Side-chain swaps in an antibody Fv against a YopX domain protein

The target was a YopX protein domain-containing protein from Cyanobacteriota: MKTRTTNNISGCWLGTYWQAGQPIRFEATLVQGGSVVDGRILDANYLGESSMRGELLGHRIFFIKRYLTTSPNPIRYSGTLTEDGNYMCGHWRIGSFDSGRWEAYRGYDALSEELSVLVTTHPLIRAASIEDDVLEI

The starting antibody Fv was: VH: QVQLVQSGAEVKKPGSSVKVSCKASGYTFTSYSIHWVRQAPGQGLEWMGEIFAGTGITDYNQRFKGRVTITADESTSTAYMELSSLRSEDTAVYYCARYMSINGEKTVIWGQGTLVTVSS VL: DIVMTQTPLSLSVTPGQPASISCRSSQSLSEFDGDLYLHWYLQKPGQSPQLLIYEASNRASGVPDRFSGSGSGTDFTLKISRVEAEDVGVYYCMQDLNGPFTFGQGTKLEIK

Predicted complex (target, then binder):
Amino acid sequence: MKTRTTNNISGCWLGTYWQAGQPIRFEATLVQGGSVVDGRILDANYLGESSMRGELLGHRIFFIKRYLTTSPNPIRYSGTLTEDGNYMCGHWRIGSFDSGRWEAYRGYDALSEELSVLVTTHPLIRAASIEDDVLEI
Amino acid sequence: QVQLVQSGAEVKKPGSSVKVSCKASGYTFTSYSIHWVRQAPGQGLEWMGEIFAGTGITDYNQRFKGRVTITADESTSTAYMELSSLRSEDTAVYYCARYMSINGEKTVIWGQGTLVTVSS
Amino acid sequence: DIVMTQTPLSLSVTPGQPASISCRSSQSLSEFDGDLYLHWYLQKPGQSPQLLIYEASNRASGVPDRFSGSGSGTDFTLKISRVEAEDVGVYYCMQDLNGPFTFGQGTKLEIK
């Protein structure tokens, strides 16, 4: 009798990785089949878009991230998925010298909160919960 | 100003364990990894494993088959390497090292080494 | 595991003469033109190892410009243009592409 479902991390994720203490935000779109995870990651900096491929084994995730155009280096991510399946965190590394933390939240609600902050800090944009109010440009 | 200071030399019998300490000063302990490397007398360098002190995540050389345990104590800025089921071939100098990259420049700071002698 | 093979294992050099040390890996440490996962260390007599060259060709801080590194793929070279007495010790190449990280056997440099 099977009483537990296999964890599934398919979907949109919003996260941060730290490099030399500097936070870099990213968004990821992941697709999981069995234990295999594949996807794309877009950084909020000049490094841009990357592909990722790895495995989720229980609550442990391991994947290699590789930028499509800017840097050929494989970046090795390892981490842990929380029991509710909505948060991952861990570390990344490139060789022995470069490493840092990372974390990610399951995406739609986190993205909505980011947009809400932008709306509240720009009154003209905020007044356009209907977009035609913003089009004074 | 950055230093790694290791515990003193030890003499051990076969089948026992040893725990070597590596105290870090002059930097934020949780920002970098600590590696362990050993060197048997007259021989080369052998990587044993590492710990990412900020996450506690470790990576081990499987040659040691679970005989090595690396830990860190953030409150004392100290990393530890424990090697169990000691054999005479484990006689070596054990080093800790901090690897770091700042603005693309790579540095490694080494501890002074700890001689562990395993003899009957 | 990635096997690192150094040649020669021992080198005796007259002061002021060049020296060259080869390191070969069992798999590529750089397939195209990305970062190189090959580093060189020097261990002087009675000392801990010290980083000499990182990423195949970059000198670590404080390393004299008579040291240079080159190579890609599976073949790497460390050169000393003019050996000095302070260069005595054992030179190791090391890869950090994949765990376990591995060192070459070492090349002992002596003054003739």
């Amino acid at each position: 009798m099977k009483t537990r479902t296999t964890n599934n991390i398919s979907g949109c994720w919003l996260g941060t990785y730290w490099q030399a203490g500097q936070p870099i935000r990213f968004e990821a779109t992941l697709v999981q089949g069995g234990s295999v995870v594949d996807g794309r990651i877009l950084d909020a900096n000049y490094l841009g878009e990357s592909s990722m491929r790895g495995e989720l084994l229980g609550h442990r995730i391991f994947f290699i991230k590789r930028y499509l155009t800017t840097s050929p280096n494989p970046i090795r991510y390892s981490g842990t998925l929380t029991e509710d399946g909505n948060y991952m965190c861990g570390h990344w590394r490139i060789g022995s010298f470069d490493s840092g933390r990372w974390e990610a939240y399951r995406g739609y609600d986190a993205l909505s909160e980011e947009l809400s902050v932008l709306v509240t800090t720009h009154p003209l944009i905020r007044a356009a919960s209907i977009e035609d109010d913003v089009l004074e440009i | 100003q950055v230093q790694l200071v290791q515990s003193g030399a030890e003499v051990k019998k076969p089948g026992s364990s040893v725990k070597v300490s590596c105290k870090a000063s002059g930097y934020t302990f949780t920002s970098y990894s600590i590696h362990w490397v050993r060197q048997a007398p007259g021989q080369g360098l052998e990587w044993m494993g590492e710990i990412f002190a900020g996450t506690g995540i470790t990576d081990y050389n499987q040659r040691f088959k679970g005989r090595v345990t690396i830990t860190a104590d953030e409150s004392t800025s100290t990393a530890y390497m424990e090697l169990s089921s000691l054999r005479s071939e484990d006689t070596a100098v054990y080093y800790c090292a901090r690897y770091m990259s700042i603005n693309g420049e790579k540095t490694v700071i080494w501890g002074q080494g700890t001689l562990v002698t395993v003899s009957s | 595991d990635i096997v690192m093979t150094q040649t020669p294992l021992s080198l005796s050099v007259t002061p002021g003469q060049p020296a060259s040390i080869s390191c070969r890996s069992s798999q590529s440490l750089s397939e195209f033109d990305g970062d190189l996962y090959l580093h060189w260390y020097l261990q002087k007599p009675g000392q801990s190892p010290q980083l000499l060259i990182y990423e195949a060709s970059n000198r670590a801080s404080g390393v004299p410009d008579r040291f240079s590194g080159s190579g890609s793929g599976t073949d790497f070279t460390l050169k000393i243009s003019r050996v000095e007495a302070e260069d005595v010790g054992v030179y190791y190449c090391m890869q950090d592409l994949n765990g376990p990280f591995t060192f070459g056997q070492g090349t002992k440099l002596e003054i003739k």

The site centred on the target's G95-S96-F97 loop, with H91, R93 and D98 on flanking strands and N73 and R76 nearby. Numbering is sequential along each chain, with no antibody scheme applied. All structures and binding effects here were computed, and none was measured.

Step 1 was light-chain H39F, at a CDR-L1 histidine resting against target F97. It was expected to reduce affinity and was dropped. The variant could not be placed reliably, so a need for histidine's compact, polar ring is only an inference.

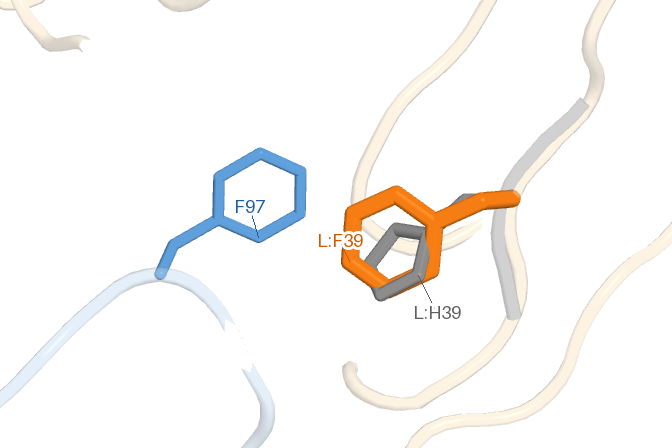
Light-chain H39F is overlaid on the earlier pose beside target F97, with the old side chain gray, the new one orange and the target blue. The close-ups each come from a single predicted structure, whose polar contacts are dashed; the text counts only contacts that most of the models share.

Step 2 combined light-chain D35N+Y37N in CDR-L1. Both original residues hydrogen-bonded to target N73, and the tyrosine also lay against target I94 and G95. Predicted affinity was essentially unchanged, so the start was retained. The two asparagines kept only a glancing contact with target G95, suggesting that the lost bonds added little.

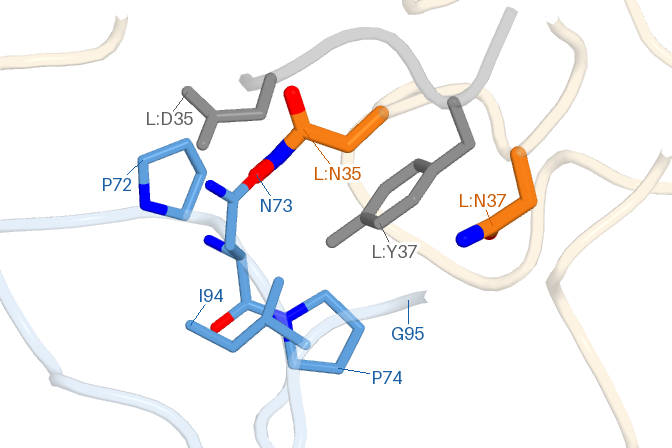
Light-chain D35N+Y37N is shown with target N73, I94 and G95.

Step 3, heavy-chain F52K, replaced a CDR-H2 ring lying against target H91 and S99. The modelled interface deteriorated sharply, leaving no dependable pose. A flexible, charged lysine was probably a poor substitute for a flat packing surface.

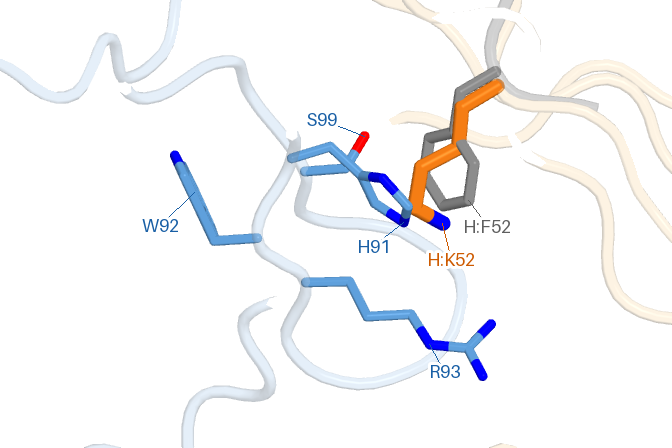
Heavy-chain F52K is overlaid on the earlier pose near target H91, R93 and S99.

Step 4 made light-chain F101T in CDR-L3, where the phenylalanine contacted target S96. The modelled interface held about level, and the swap was not kept. Threonine only grazed that serine, so a large ring seemed dispensable here.

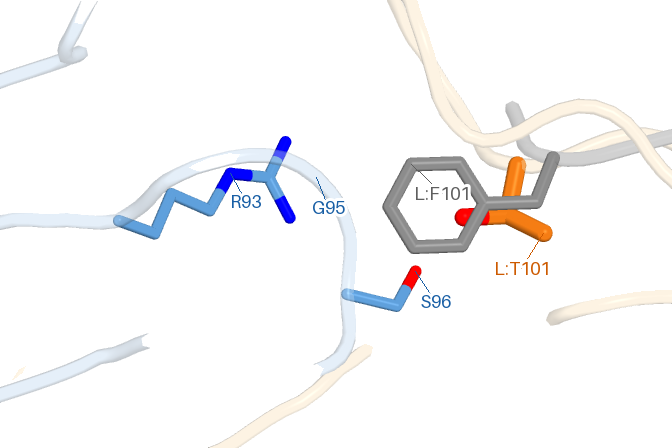
Light-chain F101T is shown with target R93, G95 and S96.

Step 5 paired light-chain H39R+F101Y, at residues touching target F97 and S96 respectively. The pair was expected to reduce affinity greatly, and its pose was uncertain. A long, charged arginine may have fitted badly beside the target's ring, though the added tyrosine hydroxyl could also have contributed.

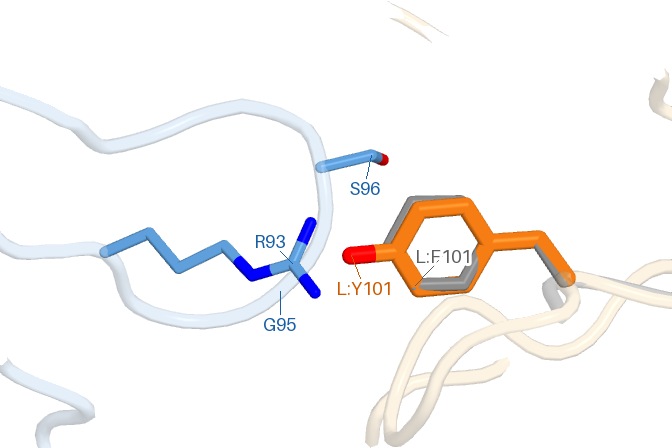
Light-chain F101Y is overlaid on the earlier pose near target R93, G95 and S96.

Step 6 was heavy-chain M100S, at a CDR-H3 methionine that only brushed target F97. The modelled interface improved, making this the best design so far. Serine's contact was just as marginal, so contacts did not explain the gain. A smaller side chain may have let the loop settle more comfortably.

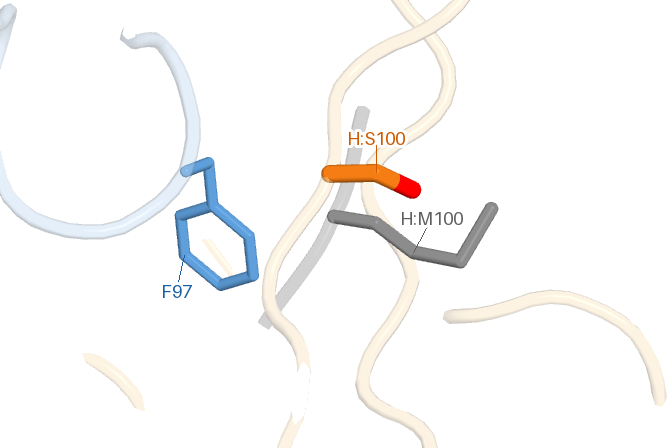
Heavy-chain M100S is shown beside target F97.

Step 7 tried heavy-chain S100R + light-chain L97I on that new background. The serine had grazed target F97, and the CDR-L3 leucine had grazed target R76. The modelled interface deteriorated severely, with no trustworthy pose. Renewed bulk in CDR-H3 was a plausible cause, but isoleucine's branching near the backbone could also have disturbed CDR-L3.

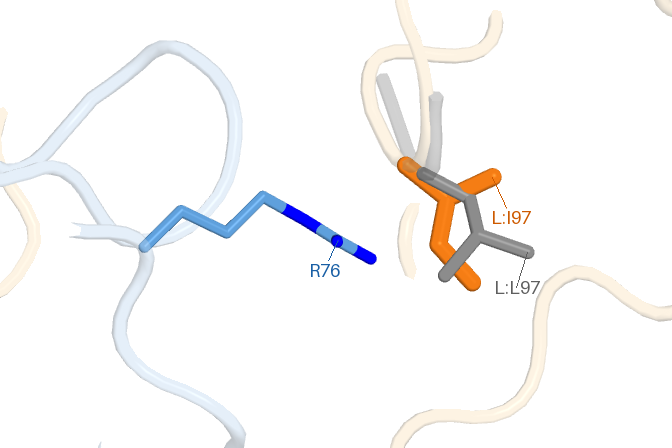
Light-chain L97I is overlaid on the earlier pose beside target R76.

Step 8, light-chain D35Y, changed an aspartate that hydrogen-bonded to target N73 through both side chain and backbone. Expected affinity stayed about the same, and aspartate remained. Tyrosine lost those bonds but leaned on target N73 and I94, perhaps an even trade at a tolerant position.

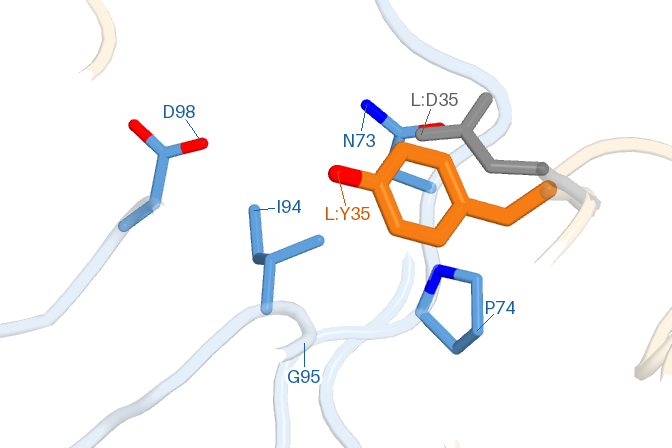
Light-chain D35Y is shown near target N73 and I94, with the old binder overlaid on the new pose.

Step 9 made light-chain H39Y, again at the histidine against target F97. This was expected to reduce affinity substantially. No reliable pose emerged, but every replacement tried here was larger than histidine, which suggested limited room around the target's ring.

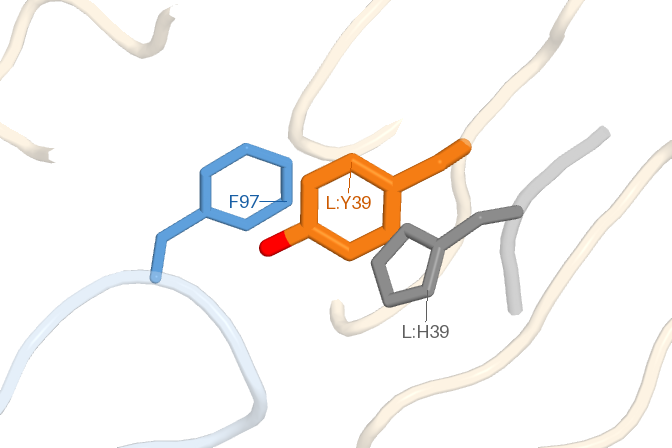
Light-chain H39Y is shown with target F97.

Step 10 was heavy-chain S100Y, at the serine on the fringe of target F97. The modelled interface deteriorated markedly, and the binder's placement was uncertain. As a single swap, it strengthened the inference that this CDR-H3 position disfavored bulk.

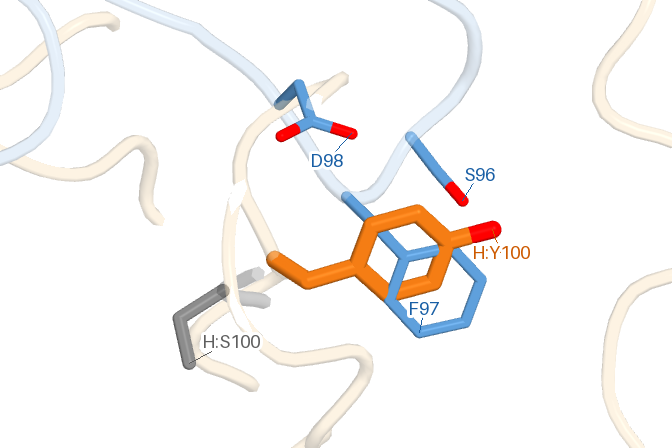
Heavy-chain S100Y is overlaid on the earlier pose near target S96, F97 and D98.

Step 11 combined heavy-chain Y99F + light-chain L38R. The CDR-H3 tyrosine sat against target S96 and F97, while the CDR-L1 leucine made no lasting target contact. The pair was expected to enhance affinity, and both swaps were carried forward. Phenylalanine kept the same partners, and arginine made no lasting contact either. Elsewhere, heavy-chain I57 shifted from target G90 to S78 and G79, and light-chain D35 lost some contact with target N73. Removing a hydroxyl may have made the ring easier to bury, but an indirect effect of the arginine could not be excluded.

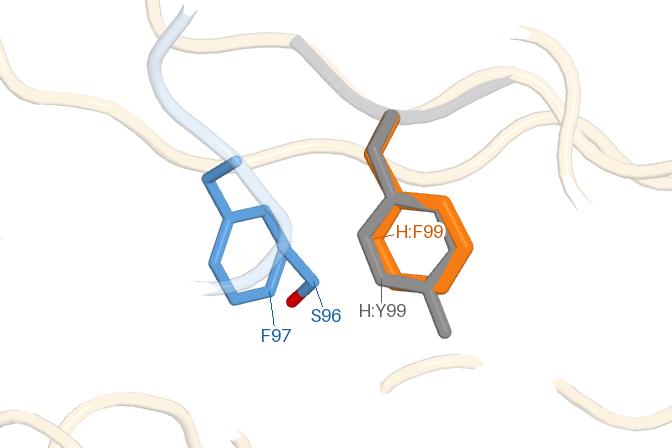
Heavy-chain Y99F is shown with target S96 and F97, with the old binder overlaid on the new pose.

Step 12 tried heavy-chain I57T + light-chain E31D. The CDR-H2 isoleucine lay across target S78, G79 and H91, while the CDR-L1 glutamate had no consistent target partner. The modelled interface improved, and this became the best design so far. Threonine rested on target G79 and G90 and hydrogen-bonded to both the backbone and side chain of target H91. Heavy-chain E50 also gained a bond to that histidine, and heavy-chain T55 reached target R101. Threonine keeps a branched shape while adding a hydroxyl, which probably suited the strand's polar groups. The new aspartate did not engage the target, although its contribution was never separated out.

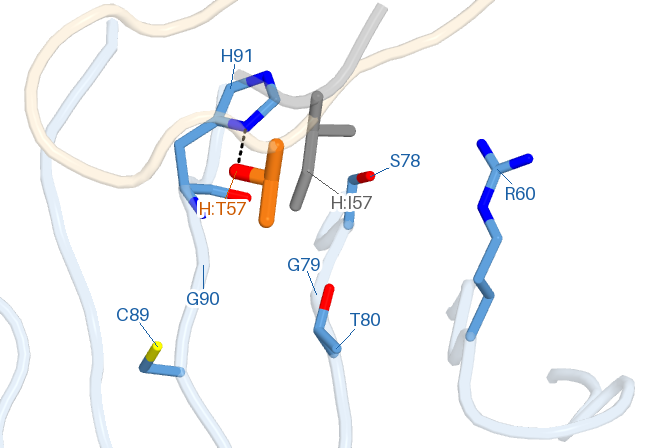
Heavy-chain I57T is shown with target S78, G79, G90 and H91.

Step 13 was heavy-chain T55G+S100G. The CDR-H2 threonine had contacted target G90 and R101, and the serine had skimmed target F97. Together the swaps were expected to reduce affinity. Heavy-chain G55 lost hold of the target, heavy-chain G100 still skimmed the same ring, and heavy-chain T57 lost its bond to the target H91 backbone. Lost packing, extra loop flexibility or both could have been responsible.

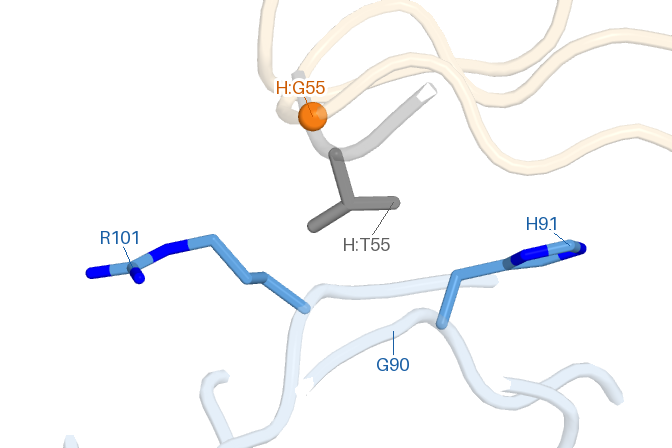
Heavy-chain T55G is shown with target G90, H91 and R101.

Step 14, heavy-chain F99M, replaced the ring against target S96 and F97. The modelled interface deteriorated. Methionine reached the same residues and heavy-chain H35 gained a bond to the target S96 backbone, but heavy-chain E50 and T57 lost packing along the target's strands. A rigid ring may have supported the overall fit better than a flexible chain.

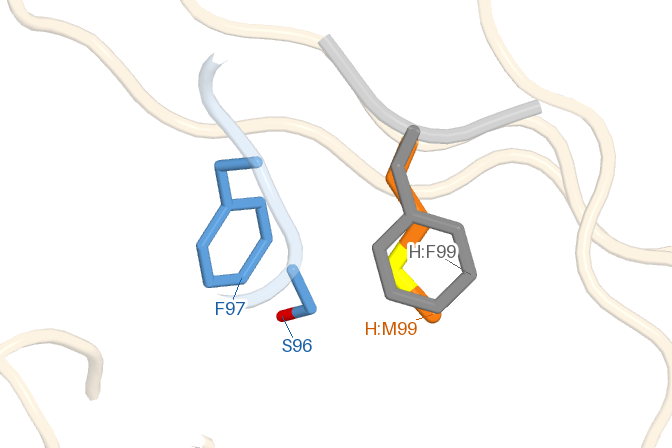
Heavy-chain F99M is shown with target S96 and F97.

Step 15 made heavy-chain T57N, at the threonine that touched target G79 and G90 and bonded to target H91. The swap was expected to reduce affinity. Asparagine touched the histidine without hydrogen bonding, and heavy-chain E50 lost its bond there too, though heavy-chain S33 gained one to target S99. Polarity alone seemed insufficient, with threonine's shape and hydroxyl placement likely mattering.

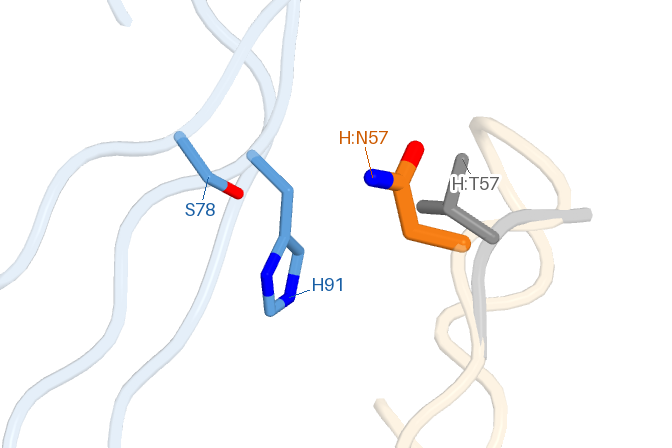
Heavy-chain T57N is shown near target S78 and H91, with the old binder overlaid on the new pose.

Step 16 paired heavy-chain T55G + light-chain N98Q. The threonine lay against target G90 and R101, and the CDR-L3 asparagine hydrogen-bonded to target R76. The modelled interface deteriorated greatly. Neither replacement held a target contact, and heavy-chain E50 let go of target H91. The larger drop than in step 13 hinted that glutamine's extra length was costly, but neither swap was tested alone.

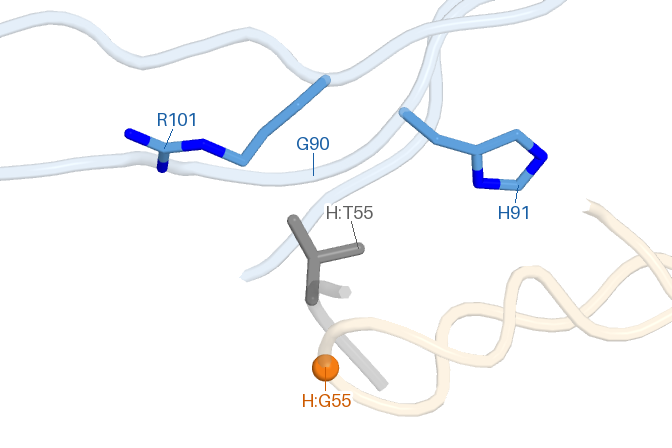
Heavy-chain T55G is shown beside target G90, H91 and R101.

The overall best design came from step 12, carrying heavy-chain I57T+Y99F+M100S and light-chain E31D+L38R. Its interface was confidently modelled and greatly improved over the start.

Its sequence was: VH: QVQLVQSGAEVKKPGSSVKVSCKASGYTFTSYSIHWVRQAPGQGLEWMGEIFAGTGTTDYNQRFKGRVTITADESTSTAYMELSSLRSEDTAVYYCARFSSINGEKTVIWGQGTLVTVSS VL: DIVMTQTPLSLSVTPGQPASISCRSSQSLSDFDGDLYRHWYLQKPGQSPQLLIYEASNRASGVPDRFSGSGSGTDFTLKISRVEAEDVGVYYCMQDLNGPFTFGQGTKLEIK

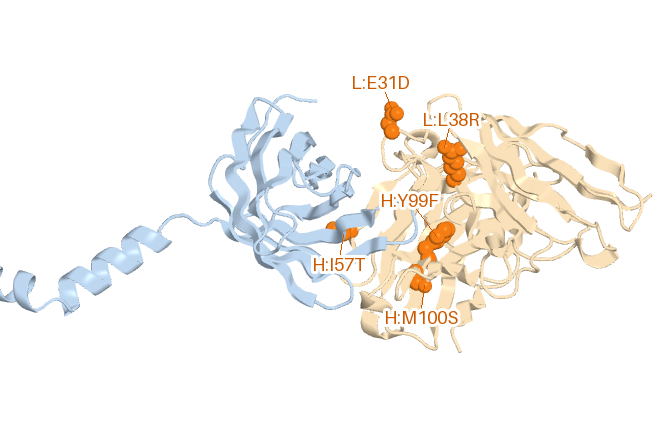
The whole final complex is shown with the target pale blue, the binder pale orange and side chains that differ from the start as orange spheres.

Against this target, the predictions favored a close fit around target S96 and F97. That meant histidine at light-chain 39, an aromatic ring at heavy-chain 99 and a small serine at heavy-chain 100. Light-chain D96 bonded to target S96, and heavy-chain K106 and E50 formed salt bridges with target D98 and R93 respectively, though these were never varied.

Along the strand bearing target H91, the predictions favored phenylalanine at heavy-chain 52 and threonine at heavy-chain 57. Paired swaps gave weaker support for keeping heavy-chain T55 against target R101 and light-chain N98 against target R76. Light-chain 35, 37 and 101 tolerated some substitutions without predicted gain. The changes to avoid were larger residues at light-chain 39, bulk at heavy-chain 100, flexible chains in place of the heavy-chain rings at 52 and 99, and swaps that gave up the hydrogen bonds to target H91.